The target is a histidine kinase from Bacteroidota.

Target sequence: MSKLGPIIIVEDDPDDQEIIKEIFQNLQIKNQVLLFENGVPALEYLIATSEQMFLILCDVNMPGMNGLELRRQVDKNRELKLKSIPFVFLTTAASGKIVKEAYEMSVQGFFQKPSSFKEFESLIKSIYDYWQQCRHPNN

Starting minibinder sequence: SIEEKFKEKFPEFEIEYDEDEEIVYAEKGDMRFRIGPENTGIYIGPGVDAPEALKKHYEMRQYYMELLQ

Backbone model:
């Protein structure tokens, strides 16, 4: 991961997209933010780019390629795997089965989206600060 | 042992150590942590204070790295 690299956001809900943009603005996060509506365009970008990413924030339930399938495709791609990009789920659908599935896939994080803007902002700040302190997504 | 040191340092968590994978698993209610030199993860359910969980997870990662020195 690159601490100055882009943050990839994969989110199909336009209201949540706008909330996340506002949060990043409020937190004065300087990283480039790249928004994708589902896993297909996100995966295409990740394969084509030469940039080192900082973080992937991904919803689980999306039309087309959902978040779990995007994670599987990233994990299967040797070049993307070597980039060691932290992959974190942010989702409204936090069933025990989905949490267990994410846990078994060894994603770097799984969080339920809070319903309040203030809590959501606090969560995003904590995620950002956490990976900003790390040298590697896994250590 | 790593398992015993984690249990002592973090007594409110249920701790398991996988010696083959070198992964510490820590659980408390709806919080689940995976801490390892090459494998880390944080998984929280509804109602967990995520900022506090992230702080605790980072603390455990630092402690594990200290034990490996």

All structures and effects on binding described here are computed predictions, not laboratory measurements.

## Variant 1

What do R34L, A50I and R61V do to the starting binder?

Prediction: The modelled interaction gets much weaker. Both arginines originally hydrogen-bond to the target's backbone, and A50 rests against target F111. The variant cannot be placed reliably, so lost bonds and crowding are only possible explanations.

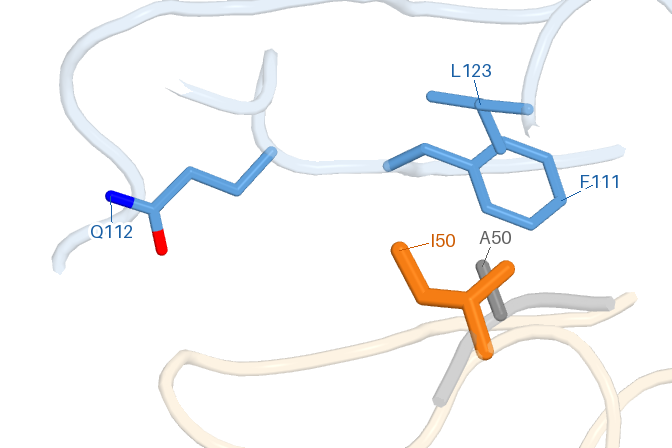
A50I near target F111, Q112 and L123, with the old side chain gray, the new one orange and target residues blue. Only one of the repeated predictions is pictured each time, with dashes for its possible hydrogen bonds; only those that persist from model to model count as bonds in the text.

## Variant 2

How does the starting binder respond to T40I and I44T?

Prediction: The pair is predicted to strengthen binding greatly and becomes the current lead. Where T40 only grazes the target, I40 packs against its Y130 and W131, aromatic rings that plausibly suit a hydrophobic partner. T44 keeps isoleucine's backbone pairing with target F110 and its contact with F111.

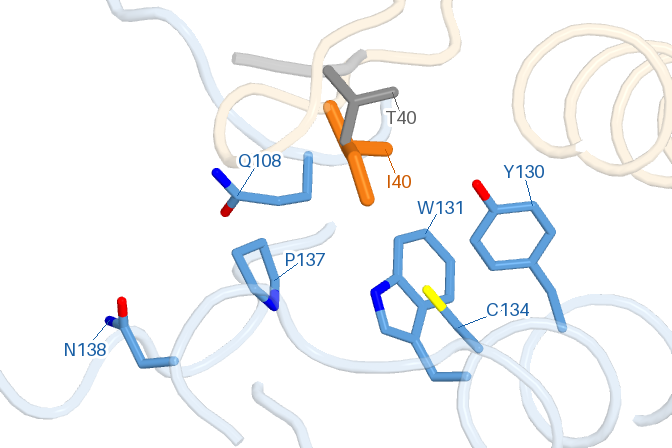
T40I beside target Y130 and W131.

## Variant 3

What follows from E38Q, Y58F and R61Y?

Prediction: Modelled binding weakens sharply. F58 still touches target Y130 and Q133 but lacks the hydroxyl for bonding to the Q133 backbone, and binder I42 loses contact with Y130. Positions 38 and 61 remain marginal, and no single change can be blamed.

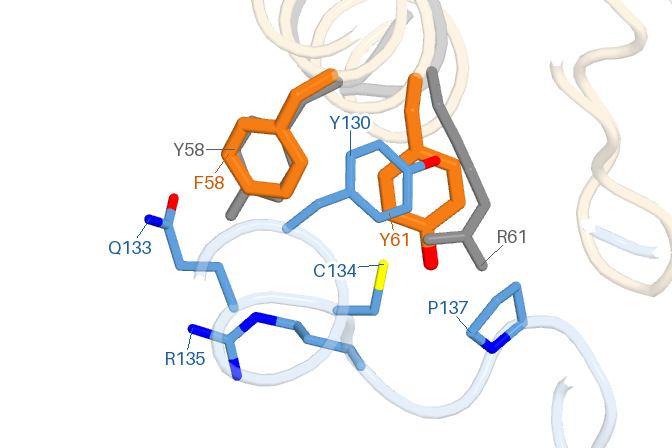
Y58F and R61Y near target Y130, Q133 and R135.

## Variant 4

How does the current lead fare with I42D, P46D and P51M?

Prediction: The modelled interaction becomes far weaker, with no dependable bound arrangement. In the current lead, I42 pairs its backbone with target Q108 and F110 and lies against F111 and Y130. A charge among those rings is probably costly, though the other changes may contribute.

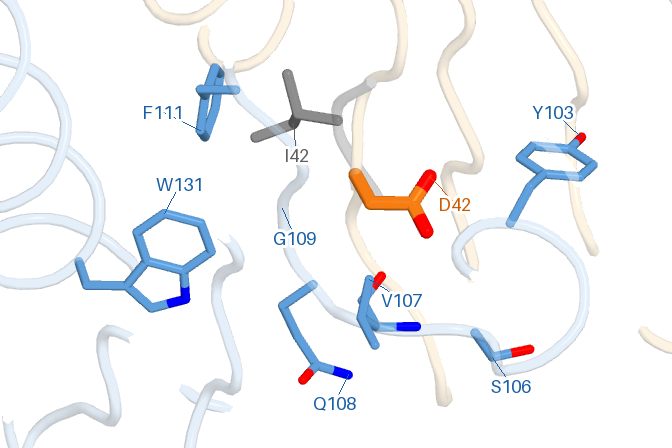
I42D, laid onto the earlier design's pose, near target Q108, F111 and W131.

## Variant 5

What is the effect of I40V with R61Q?

Prediction: These changes are predicted to weaken binding. The shorter V40 reaches target W131 but no longer Y130, while Q61 gives up arginine's glancing contacts. Poorer coverage of the aromatic pair may be the cause.

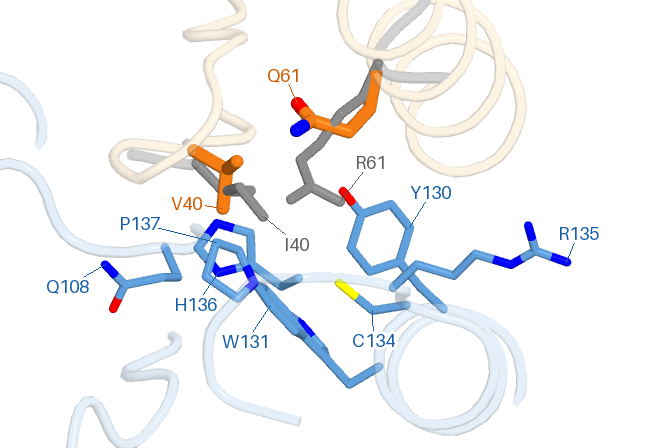
I40V and R61Q near target Y130, W131 and R135.

## Variant 6

What does L54A do alone?

Prediction: Expected binding is much weaker, and the binder's placement becomes uncertain. From the binder's second helix, L54 contacts target F111, S126, I127 and Y130. Alanine is probably too small to fill this largely hydrophobic space.

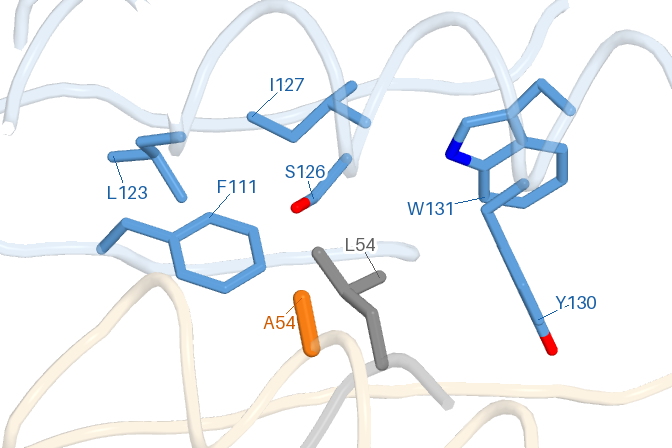
L54A among target F111, S126, I127 and Y130.

## Variant 7

What happens with R34Y and P37I?

Prediction: The modelled interaction gets much weaker. Y34 retains arginine's contacts with target Y103 and S106 and its bonds to the S106 and V107 backbone, while I37 just brushes target P137. These contacts do not explain the drop.

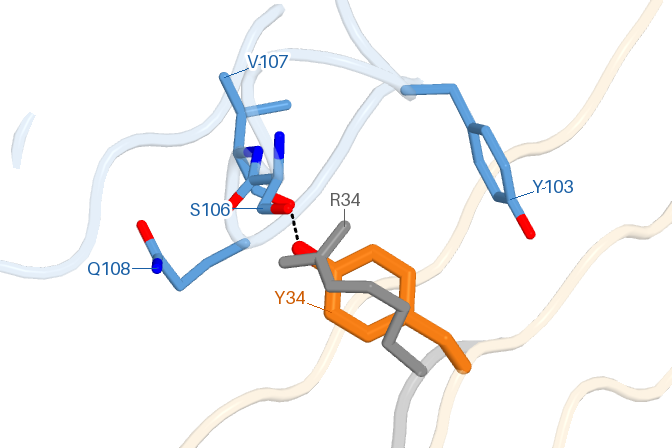
R34Y beside target Y103, S106 and V107.

## Variant 8

How does L54I compare with the current lead?

Prediction: It is predicted to strengthen binding and is carried forward. I54 keeps target F111, S126 and Y130 but loses I127, and binder P51 shifts from target S126 to S122. The differently branched side chain may let the helix settle more comfortably.

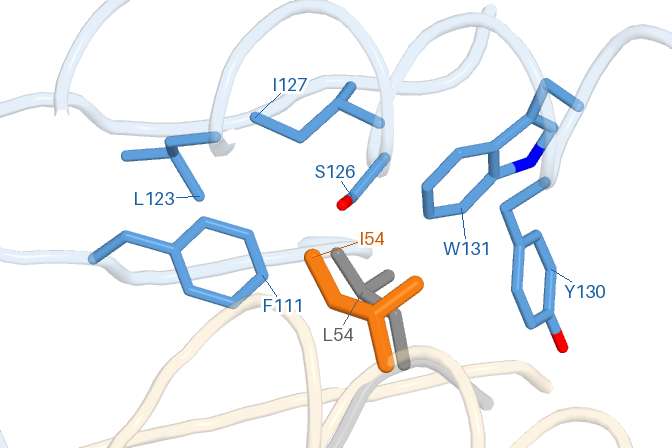
L54I among target F111, S126, I127 and Y130.

## Variant 9

What comes of I40Q?

Prediction: The modelled interaction gets weaker. Like valine earlier, Q40 keeps target W131 but loses Y130, and binder Y58 also loses its bond to the target's Q133 backbone. This suggests that position 40 needs a hydrophobic side chain spanning both rings.

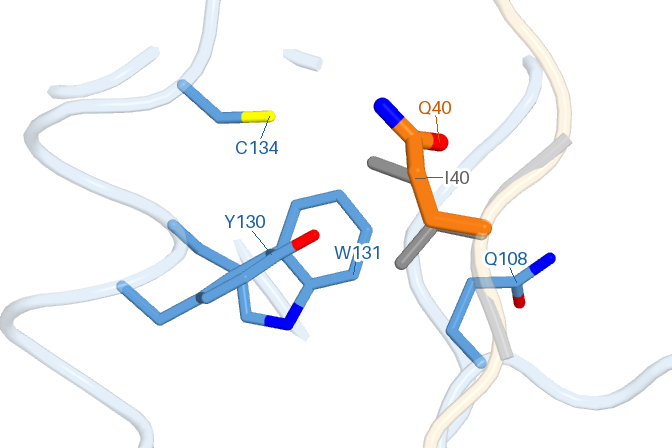
I40Q beside target Y130 and W131.

## Variant 10

What if T44I restores the starting residue?

Prediction: The reversal is predicted to weaken binding greatly. Both residues pair with the backbone of target F110 and touch F111, so the contacts offer no explanation. Still, this isolated change suggests that threonine contributes to the gain in variant 2.

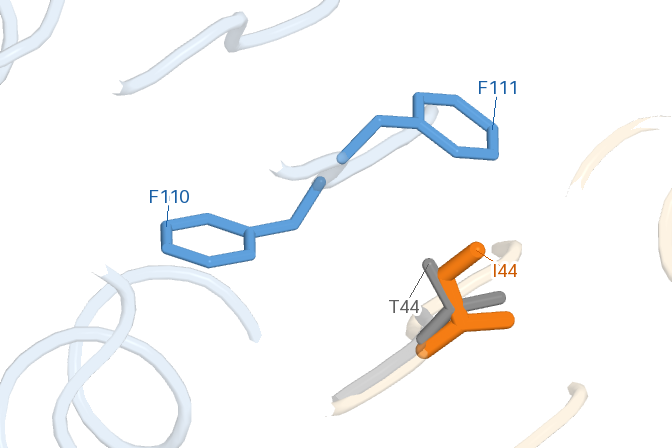
T44I beside target F110 and F111.

## Variant 11

How do Y25D, R32E and R34F act together?

Prediction: Modelled binding is far weaker, and no trustworthy pose emerges. In the current lead, both arginines lie against target Y103, which Y25 skims, and R34 bonds to the target's backbone. Phenylalanine cannot make those side-chain bonds, and the added negative charge may also hurt.

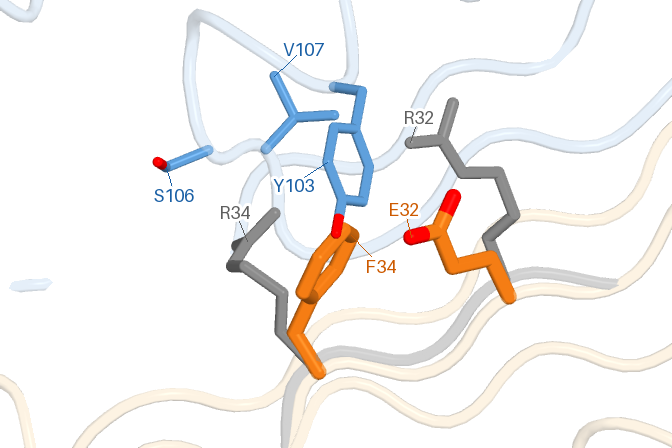
R34F and R32E, laid onto the earlier design's pose, near target Y103, S106 and V107.

## Variant 12

What does N39D do?

Prediction: The modelled interaction is essentially unchanged, and the current lead stays. Neither residue at this binder loop position makes a lasting target contact, which probably explains why the charge is tolerated.

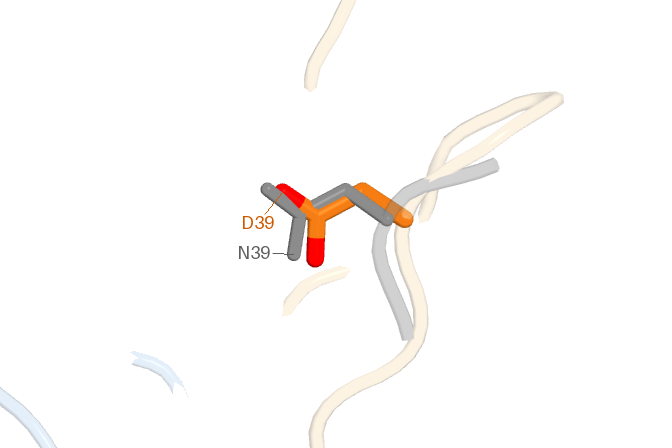
N39D, with no target residue close enough to be drawn.

## Variant 13

What results from Y25F and R34A?

Prediction: The pair is predicted to weaken binding severely, leaving the binder without a reliable position. Alanine cannot reproduce R34's bonds to the backbone of target S106 and V107. That seems the likelier cause, since Y25 only skims target Y103, but the changes are not separated.

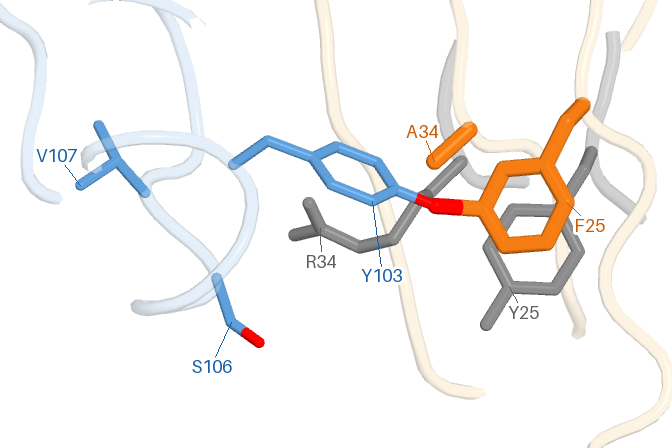
R34A and Y25F near target Y103, S106 and V107.

## Variant 14

Where do Y25Q, I42M and Y58W leave the design?

Prediction: Expected binding stays about level, and the changes are not kept. Q25 gains a hydrogen bond to target Y103, and M42 preserves isoleucine's contacts. W58 adds target C134, but bonds to the target backbone at Q133 and R135 disappear, so gains and losses may cancel.

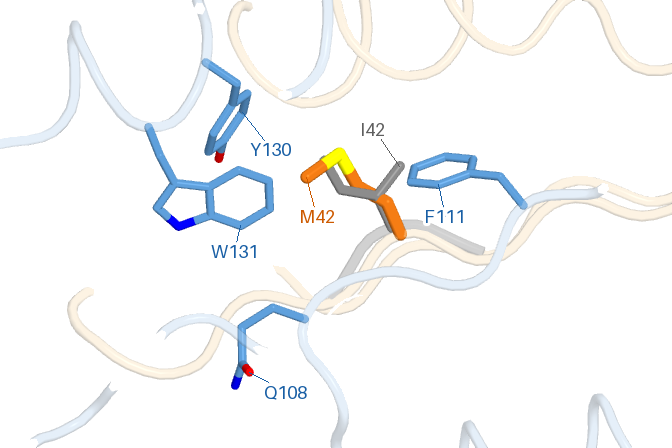
I42M near target Q108, F111 and Y130.

## Variant 15

What is the outcome of Y25H with F33M?

Prediction: The modelled interaction weakens. H25 loses tyrosine's faint contact with target Y103, and position 33 has no steady target contact either way. Binder Y58 and R61 lose their bonds to the target backbone, suggesting an indirect effect.

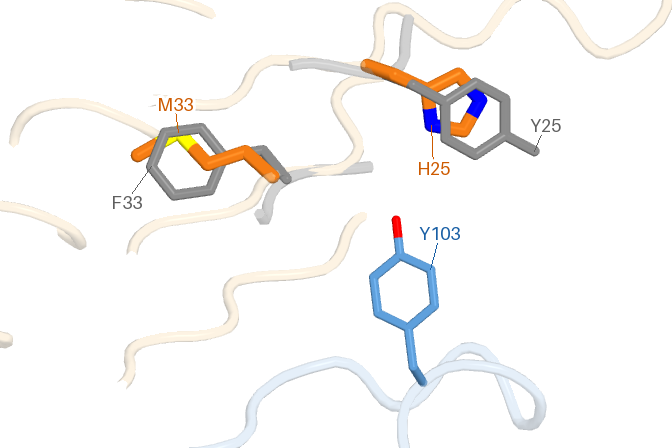
Y25H and F33M with target Y103.

## Variant 16

What does R61Y do by itself?

Prediction: It is predicted to weaken binding substantially. Y61 bonds to the backbone of target R135, as R61 does in the current lead, so the contacts leave the loss unexplained. The same change may account for some of the drop in variant 3.

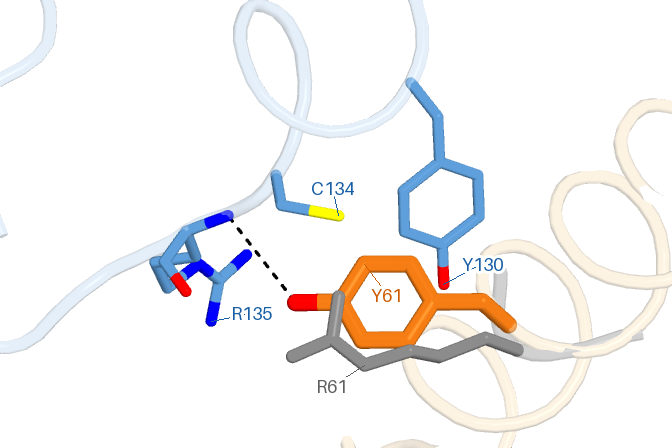
R61Y near target Y130, C134 and R135.

## Variant 17

How do P37R, Y43S and P51M affect the current lead?

Prediction: A much weaker modelled interaction results. Y43 lies against target Y103, V107 and F110 and bonds to the V107 backbone, whereas the small S43 keeps only Y103. That loss plausibly matters, although the binder also loses contact with target P137 and bonds to Q133 and R135.

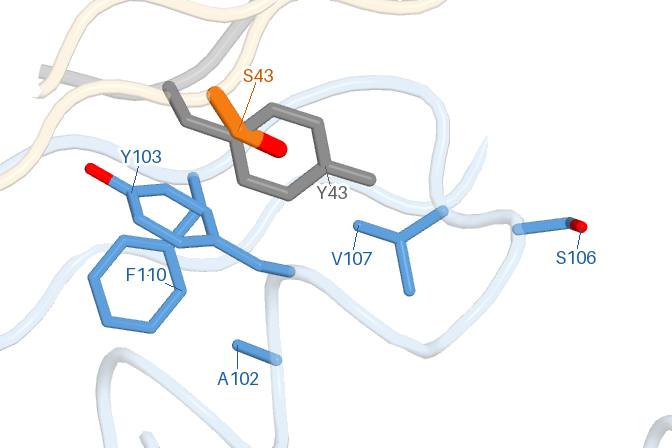
Y43S near target Y103, V107 and F110.

## Variant 18

What happens with I40E and Y43H?

Prediction: Together they are predicted to weaken binding. H43 preserves most of tyrosine's contacts, including the bond to the target's V107 backbone. E40 merely grazes target Y130 and W131, probably because a carboxylate suits those rings less well than isoleucine does.

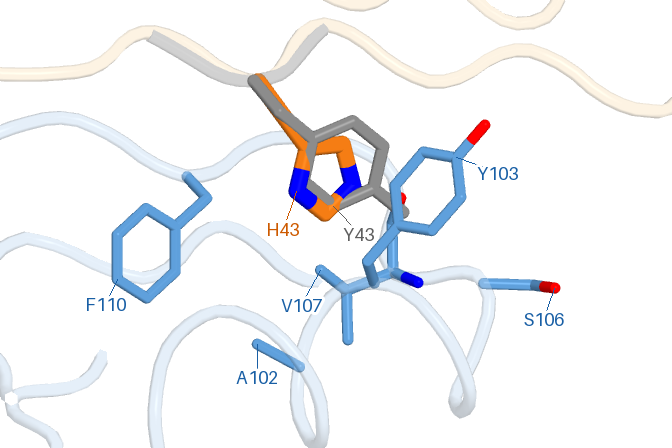
Y43H near target Y103, V107 and F110.

## Variant 19

What follows from P37I, Y58F and Q62N?

Prediction: The modelled interaction gets stronger, and all three changes are kept. F58 holds target Y130 and Q133 without tyrosine's hydrogen bond, while I37 trades target P137 for a light touch on H136. N62 now brushes target R135, and binder M65 gains packing there, which may help. No single change can be credited.

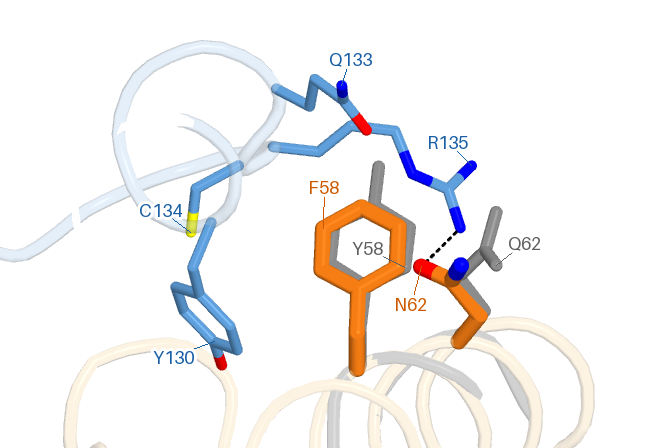
Y58F and Q62N near target Y130, Q133 and R135.

## What this target wants

Variant 19 is the best design overall, with far stronger predicted binding than the start. It carries P37I, T40I, I44T, L54I, Y58F and Q62N.

Final sequence: SIEEKFKEKFPEFEIEYDEDEEIVYAEKGDMRFRIGIENIGIYTGPGVDAPEAIKKHFEMRNYYMELLQ

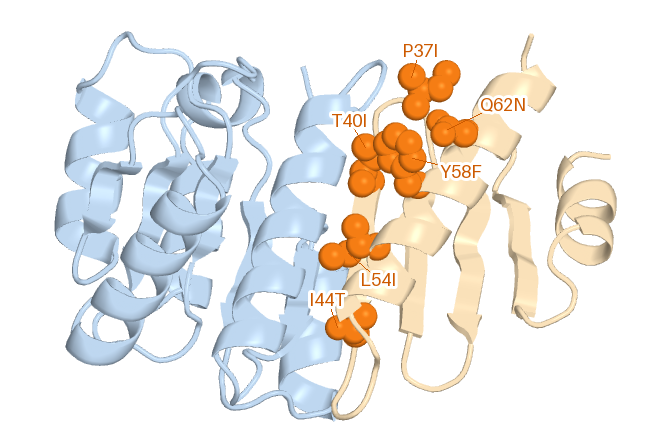
The final complex, with the target pale blue, the binder pale orange and side chains that differ from the start as orange spheres.

The predictions favor a binder strand whose positions 42 and 44 pair with the backbone of target Q108 and F110. Along that strand, they favor isoleucine at 40 to span target Y130 and W131, a hydrophobic residue such as isoleucine or methionine at 42, an aromatic hydrogen-bond donor at 43, and threonine over isoleucine at 44.

On the binder's helix, they favor isoleucine at 54 against target F111 and Y130, an aromatic ring at 58, and arginine at 61. Binder R34, beside target Y103, also appears worth keeping: every variant replacing it has much weaker predicted binding, though each includes other changes.

The predictions argue against alanine at 54, polar residues at 40 and tyrosine at 61. Less certainly, because they come only in combinations, they also disfavor acidic residues at 32 or 42 and a small side chain at 43.